Design review of a minibinder against a Sphingomicrobium MarR family regulator

An aspartate on one helix of the target lay within reach of both helices of the starting binder, a 71-residue minibinder. The target was a DNA-binding MarR family transcriptional regulator from Sphingomicrobium. All structures and binding effects described here were computed, and none was measured in a laboratory.

Target sequence: MGVNSSGEVIRLDGFLPYKLILLADRLSRRITSIAREEGDLTLSEWRVMAAVADRPGRTANEVVAITPMDKGVVSRSVRTLIDRGLLRREASDADGRLAHLYLTDAGGSAYEAVASKILLVDRQVREALPEEGYGAIEKGLDEMLRTLR

Starting binder: NVWDLLMQLKQLQEMDHELDDLLAEIRYRGRARGGLTREEEEAARAIERARRAIRQRAREVRQMLERMAQQ

This is the structural model for those sequences.
Amino acid sequence: MGVNSSGEVIRLDGFLPYKLILLADRLSRRITSIAREEGDLTLSEWRVMAAVADRPGRTANEVVAITPMDKGVVSRSVRTLIDRGLLRREASDADGRLAHLYLTDAGGSAYEAVASKILLVDRQVREALPEEGYGAIEKGLDEMLRTLR
Amino acid sequence: NVWDLLMQLKQLQEMDHELDDLLAEIRYRGRARGGLTREEEEAARAIERARRAIRQRAREVRQMLERMAQQ
């Protein structure tokens, strides 16, 4: 990607992948600030907690599968969250090496404090878009993710 | 080119997040123990300095990308 030998230049203001990367950067910075201010959480810790809140009982590998974090980052964040009393693990009956993750009561409270502020950001985005715009963007992003596997 | 700058921004962001995680771990261990050791305090300050440098570079990269987009 870039300038070819004929001198053509990618127009950034109309180039969707560029906009997506800049948007991801802005959202990540906003979420990082909210997680710190409302929950005393790093972005990595927030993402682990959000994945577990989304489906209680996820394993660390399942968290890796649905987040933009690698296994090492997830493993360290899970350890820290357990040490802080925000997350707990339960060994699987069928395989004692598998651990299923759950928020503690304290973890649930921290999650709710952060989530309520993130939902306000989501509402702001919805209100800035045309009536069907949010849904159309969501479907388009799903298709692009499938196409770029 | 633009893709190099975008990848640089992503790498800077990842570095900052990793340093934030490390800082949080140091501070949590210190709180559980009743305070940071002198070595831990020095490490935390060094991490914070590194984070400031990373953030400054990220701002510069964002500004370069924004200038390119305004043409």

That aspartate, D25, met binder L9 and Q13 from the first helix and R62 from the second. To one side, binder V2, W3, L6, L65, M68 and A69 covered a hydrophobic patch formed by target L12, F15, Y18 and I21. To the other, binder H17, D20 and D21 lay along target T42 to S44, and binder Y28 reached target D83 and R84. Each trial was built on the best design so far, called the working design, and compared with it.

In trial 1, D20E with R52E was predicted to be roughly binding-neutral, and neither replacement was kept. Binder D20 had formed a salt bridge with target R36 and rested against T42, while R52, on the binder's second helix, had no lasting partner. Glutamate preserves the charge at position 20, but the variant could not be placed reliably, so whether the bridge survived was unknown.

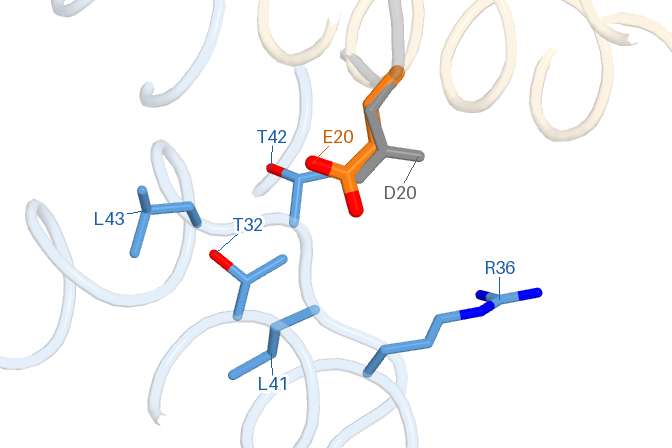
D20E near target R36 and T42, with the old side chain in gray, the new one in orange and target residues in blue. Each close-up shows one of several predicted models, with close polar atoms joined by dashes; some don't hold up in repeat predictions, and the text doesn't count them.

The L6F and A24D mutant of trial 2 was expected to bind less avidly than the working design. Binder L6 had nestled against target Y18 and I21, and A24, farther along the first helix, had grazed target T42 and E45. No dependable pose emerged. The ring may have fitted poorly, or the new carboxylate may have been repelled by E45.

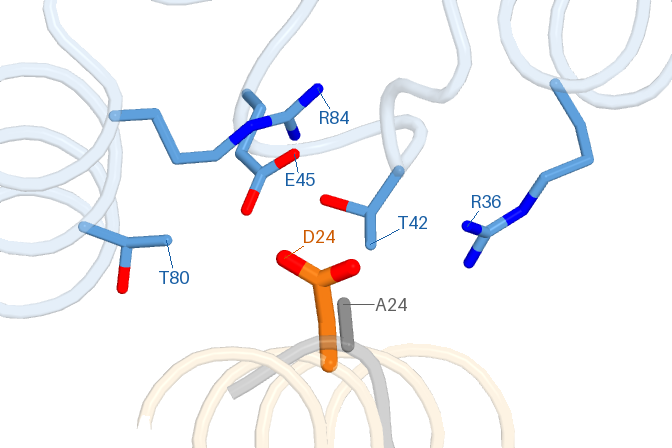
A24D with target T42, E45 and R84.

Trial 3, L6W with L9F, was worth a look because it impaired predicted binding. The two leucines had lain against target Y18, I21 and D25, and their aromatic replacements left the binder's position uncertain. Both rings are hydrophobic, so bulk or shape seemed the likelier problem.

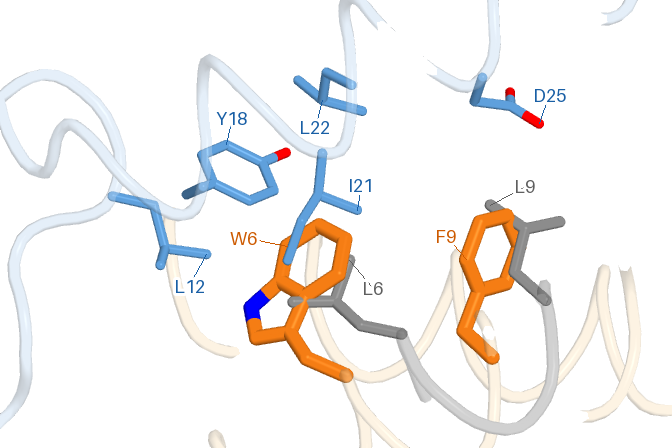
L6W and L9F with target Y18, I21 and D25.

In trial 4, the modelled affinity of the K10P and E48R variant came out far ahead, and it became the working design. Neither position, one on each binder helix, held a steady contact with the target before or after. Elsewhere, binder Q13 gained a hydrogen bond to the backbone of target D25, binder R27 approached the similarly charged target R36, and binder L65 lost its packing against target Y18. These shifts did not explain so large a gain, especially as proline usually disrupts a helix.

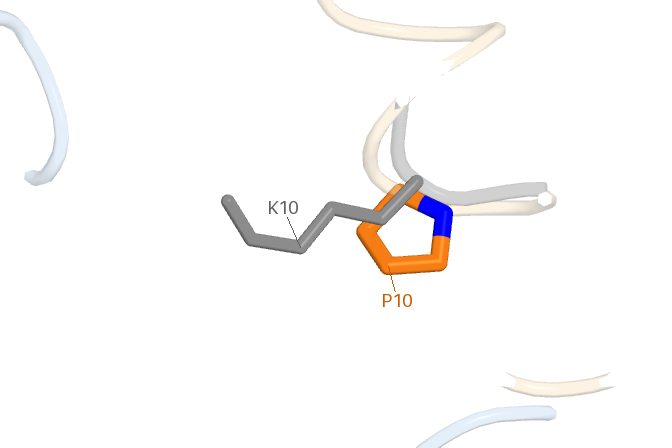
K10P, with no target residue near enough to be drawn.

According to the prediction, the D20N and E25D variant of trial 5 bound worse than the working design. Neutral N20 gave up the salt bridge to target R36 and only brushed T42. On the same binder helix, shortening E25 removed a faint contact with target R76. The lost charge pair was a plausible cause, though the replacements were not tested apart.

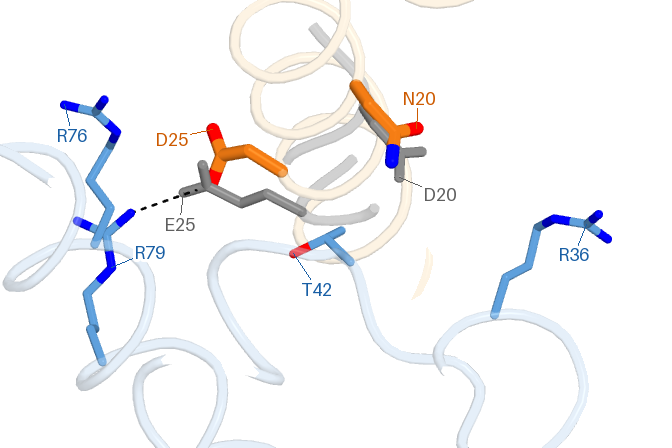
D20N and E25D with target R36, T42 and R76.

In trial 6, Q8E with L36M was computed to be about neutral for binding and was not carried forward. Position 8 in the binder's first helix and position 36 in its loop had no regular target partner in either form, which fitted the outcome. Binder L65 regained its packing against target Y18, to no evident benefit.

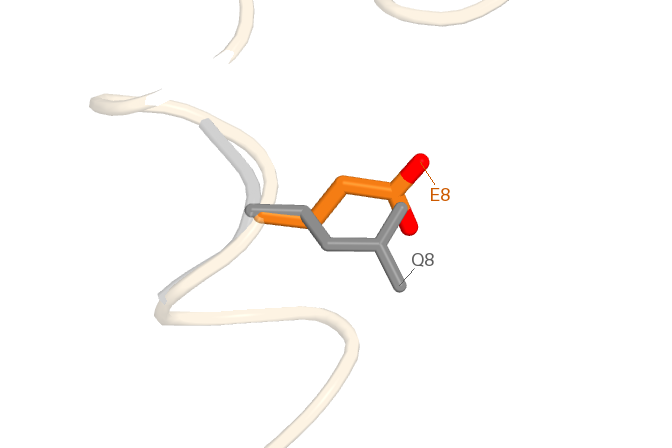
Q8E, with no target residue within drawing distance.

The W3D and R62Y mutant of trial 7 was expected to bind far less avidly than the working design. Binder W3 had covered target I10 and F15, while binder R62 had paired with target D25 and lain along R29 despite their like charges. The variant had no trustworthy pose. Aspartate is poorly suited to a hydrophobic patch and tyrosine cannot form a salt bridge, so either replacement could have been responsible.

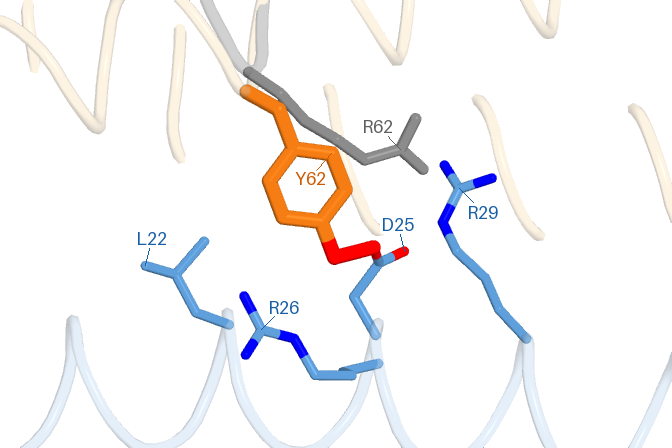
R62Y with target L22, D25 and R29.

Trial 8, A24L with R62K, deserved a look because it sharply weakened predicted binding. Binder A24 had only skimmed target T42, and leucine would need more room there. Lysine kept the charge that faced target D25 but lacked arginine's flat, hydrogen-bonding guanidinium group. With the complex unresolved, both explanations remained guesses.

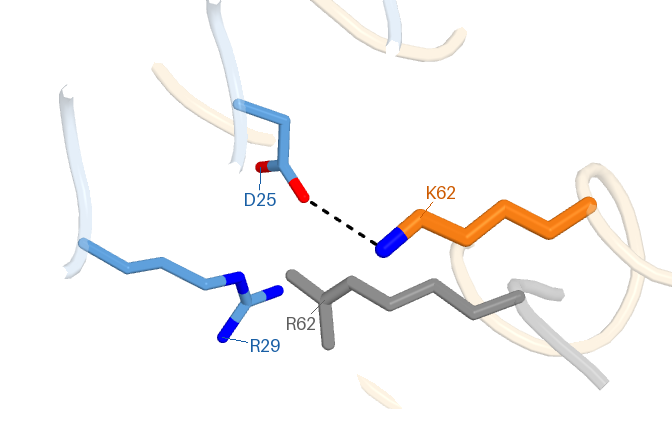
R62K with target D25 and R29.

In trial 9, the computed affinity of the L22R and A32R variant came out ahead, and both replacements entered the working design. Neither first-helix position had engaged the target, and R22 still did not, but R32 now just reached target D83. Binder H17 gained a hydrogen bond to target T32. Binder Y28 settled against target R79 and T80, giving up its contact with R84 and its bond to the D83 backbone. Attraction to D83 may have encouraged this adjustment, though the direct contact was slight.

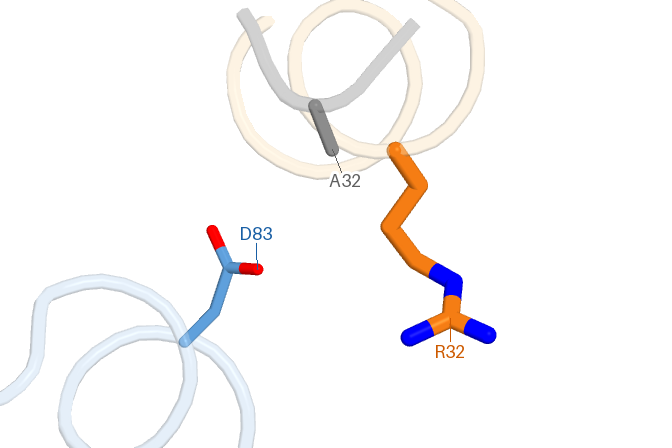
A32R near target D83, with the old binder laid onto the new pose.

The prediction for trial 10 had the L6M and A24K variant binding worse than the working design. Methionine kept leucine's contacts and added target F15 and P17. Where alanine had hardly met the target, K24 formed salt bridges with target D40 and E45, although it also neared the positive R84. Binder H17 and Y28 lost the contacts gained in trial 9, so the local additions may have come at the expense of the wider fit.

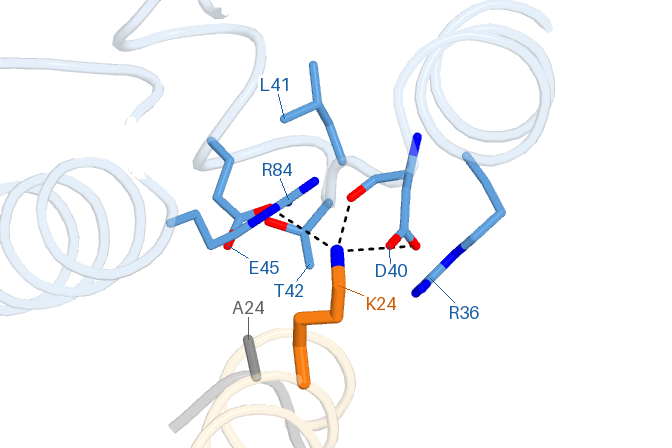
A24K with target D40, T42, E45 and R84.

In trial 11, H17V with D21S was a predicted gain for binding, and both were kept. Binder H17 had bonded to target T32 and touched L43, whereas valine sat against L43, S44 and M69, a largely hydrophobic surface suited to a nonpolar side chain. Binder D21 had hydrogen-bonded to target T42 and S44, whereas serine bonded to R76.

Nearby, binder E14 gained a salt bridge to target R47 and contact with P68, and binder E18 met target V73. Binder Q13 lost a hydrogen bond to target D25, and binder R31 lost a bridge to target D83. Together, the smaller side chains may have let the first helix settle toward the target's P68 to R76 stretch.

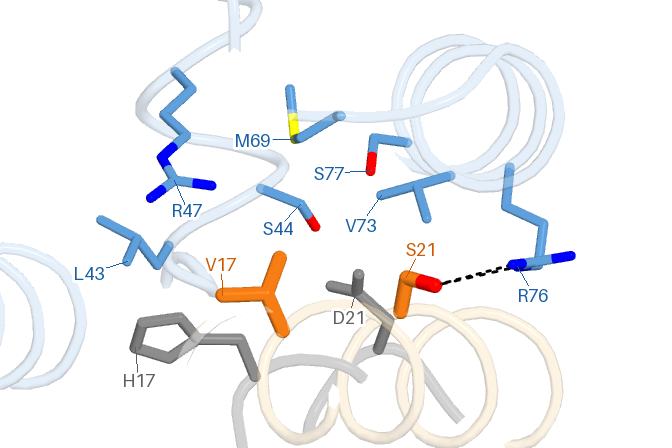
H17V and D21S with target L43, S44, M69 and R76.

The E14W and R62Q mutant of trial 12 was expected to bind less avidly than the working design. Tryptophan spread over target P68 and M69 but forfeited the bridge to R47. Glutamine held target D25 through a hydrogen bond alone and no longer lay along R29. Each replacement traded a charge pair for a neutral contact, and binder L9 and V17 lost some packing too.

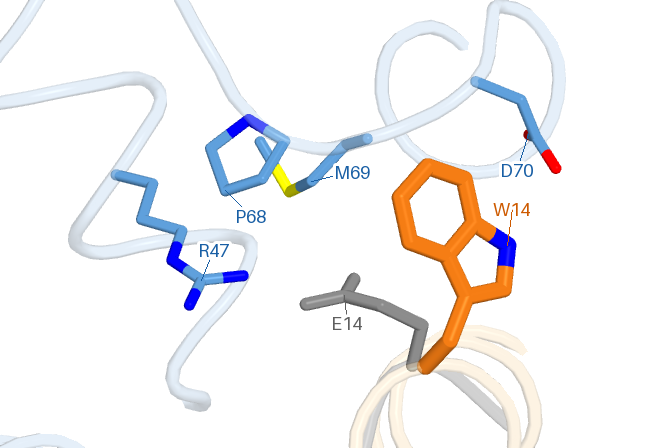
E14W with target R47, P68 and M69.

Trial 13, L9V with L65A, merited attention because it impaired modelled binding. Valine still touched target D25 and added I21. Binder L65 had leaned on target Y18 and hydrogen-bonded to it through its own backbone, whereas alanine made only glancing contact with L12 and Y18. Loosening that hold may have mattered, as may valine's weaker preference for helices.

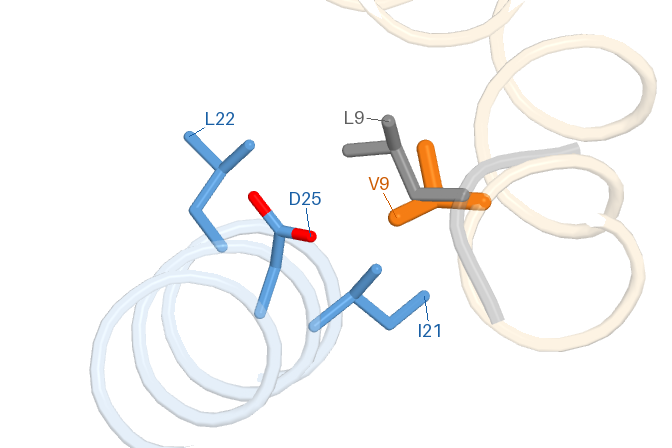
L9V with target I21, L22 and D25.

In trial 14, the predicted affinity of the L9D and S21D variant came out far behind, and no reliable pose was found. Binder L9 had rested on target D25, so aspartate there would have set two negative charges together. S21D replaced the serine that bonded to target R76, but earlier working designs had tolerated aspartate at 21, making L9D the stronger suspect.

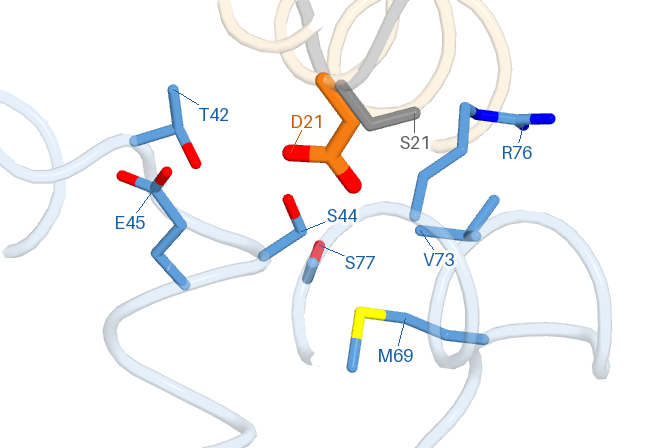
S21D with target T42, S44 and R76, the variant laid onto the earlier design's pose.

According to the prediction, the S21T and R32L variant of trial 15 bound worse than the working design. Threonine moved the hydrogen bond from target R76 to S44 and pressed against V73 and R76. Leucine dropped the salt bridge that binder R32 had by then formed with target D83. Binder E14 also lost its hold on target R47 and P68, perhaps because the added methyl at 21 displaced the helix.

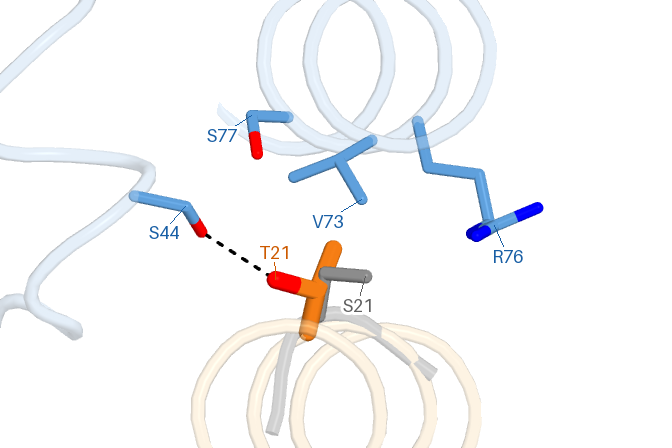
S21T with target S44, V73 and R76.

In trial 16, E18N with R32L was modelled as about binding-neutral, so the working design stood. Asparagine stayed against target V73 and exchanged glutamate's salt bridge to R76 for a hydrogen bond, while L32 scarcely reached target D83. Both bridges therefore looked dispensable, which pointed toward S21T as the source of the previous loss.

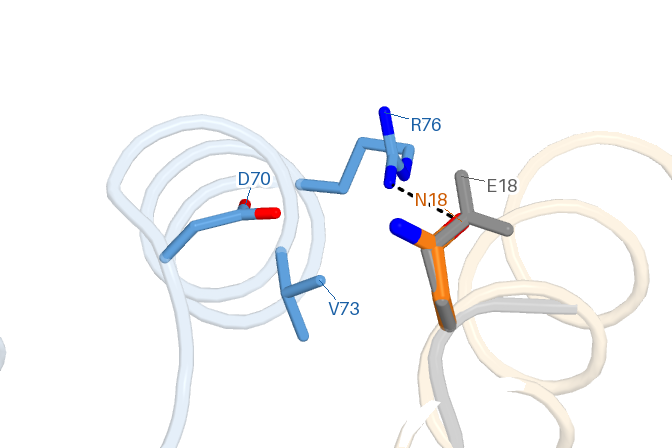
E18N with target D70, V73 and R76.

The S21G and R62K mutant of trial 17 was expected to bind much less avidly than the working design. Glycine lost serine's bond to target R76 and may have loosened the helix. Lysine kept the salt bridge to target D25 but stayed near R29 without packing against it, and binder L9 slipped off D25. As in trial 8, charge alone may have been insufficient at position 62, though R62K was never isolated.

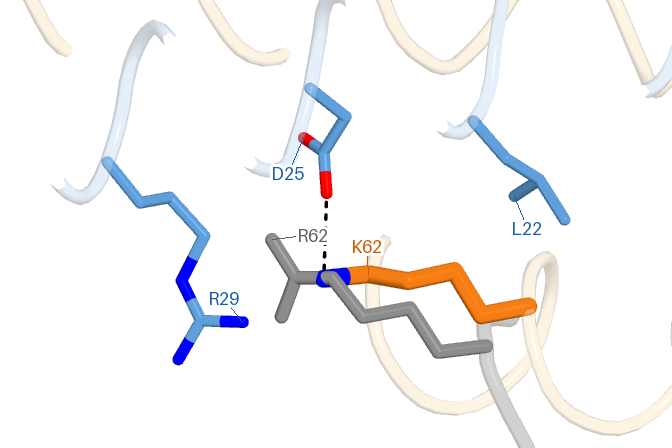
R62K with target L22, D25 and R29.

Trial 18, Q13S with A69G, was worth noting because it left predicted binding about where it was. Neither replacement was adopted. Binder Q13 had hydrogen-bonded to target S28, and A69, near the binder's C terminus, had sat against target Y18. The shorter residues kept only marginal contact, suggesting that neither interaction bore much load.

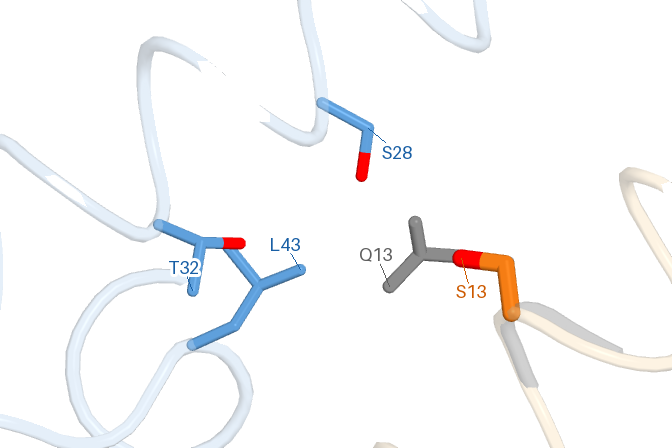
Q13S with target S28, T32 and L43.

In trial 19, the computed affinity of the L6Y and R22D variant came out behind the working design. Tyrosine retained leucine's contacts with target Y18 and I21 and added target L22. Binder R22 had come to lie against target R76, and aspartate turned that like-charge encounter into a salt bridge. These apparently favorable contacts did not account for the loss.

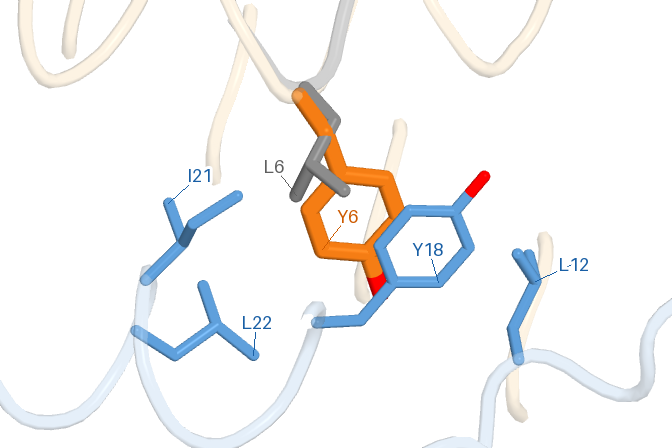
L6Y with target Y18, I21 and L22.

The best design overall came from trial 11 and carried K10P, H17V, D21S, L22R, A32R and E48R. It was predicted to bind far better than the start, with a confidently modelled interface.

Final binder: NVWDLLMQLPQLQEMDVELDSRLAEIRYRGRRRGGLTREEEEAARAIRRARRAIRQRAREVRQMLERMAQQ

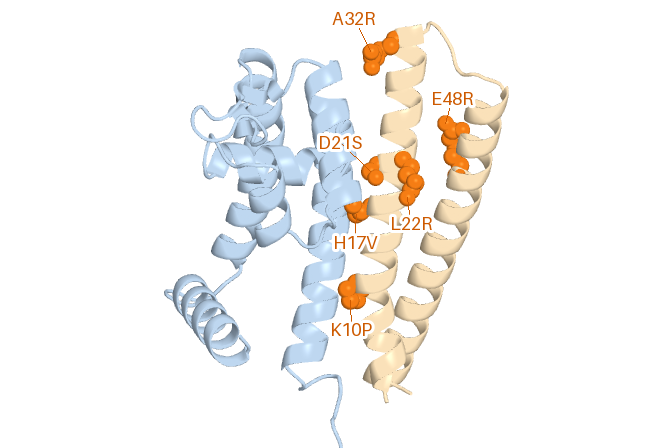
The whole final complex, with the target in pale blue, the binder in pale orange and side chains that differ from the start as orange spheres.

The predictions favored a binder that covered the target's hydrophobic patch with W3, L6 and L65, and met target D25 with leucine at 9 and arginine at 62. Along the first helix they favored valine at 17 against target L43 and M69, serine at 21 toward target R76, and acidic residues at 14 and 20 facing target R47 and R36. P10 with R48, and R22 with R32, helped as pairs for less clear reasons, while binder positions 13, 18, 32 and 69 tolerated change.

They disfavored larger residues at binder positions 6 and 24, aspartate at 3 or 9, alanine at 65, and every replacement tried for S21 or R62. Since all replacements came in pairs, these preferences remained inferences. Added contacts alone were a poor guide, as even variants with new salt bridges were predicted to bind worse.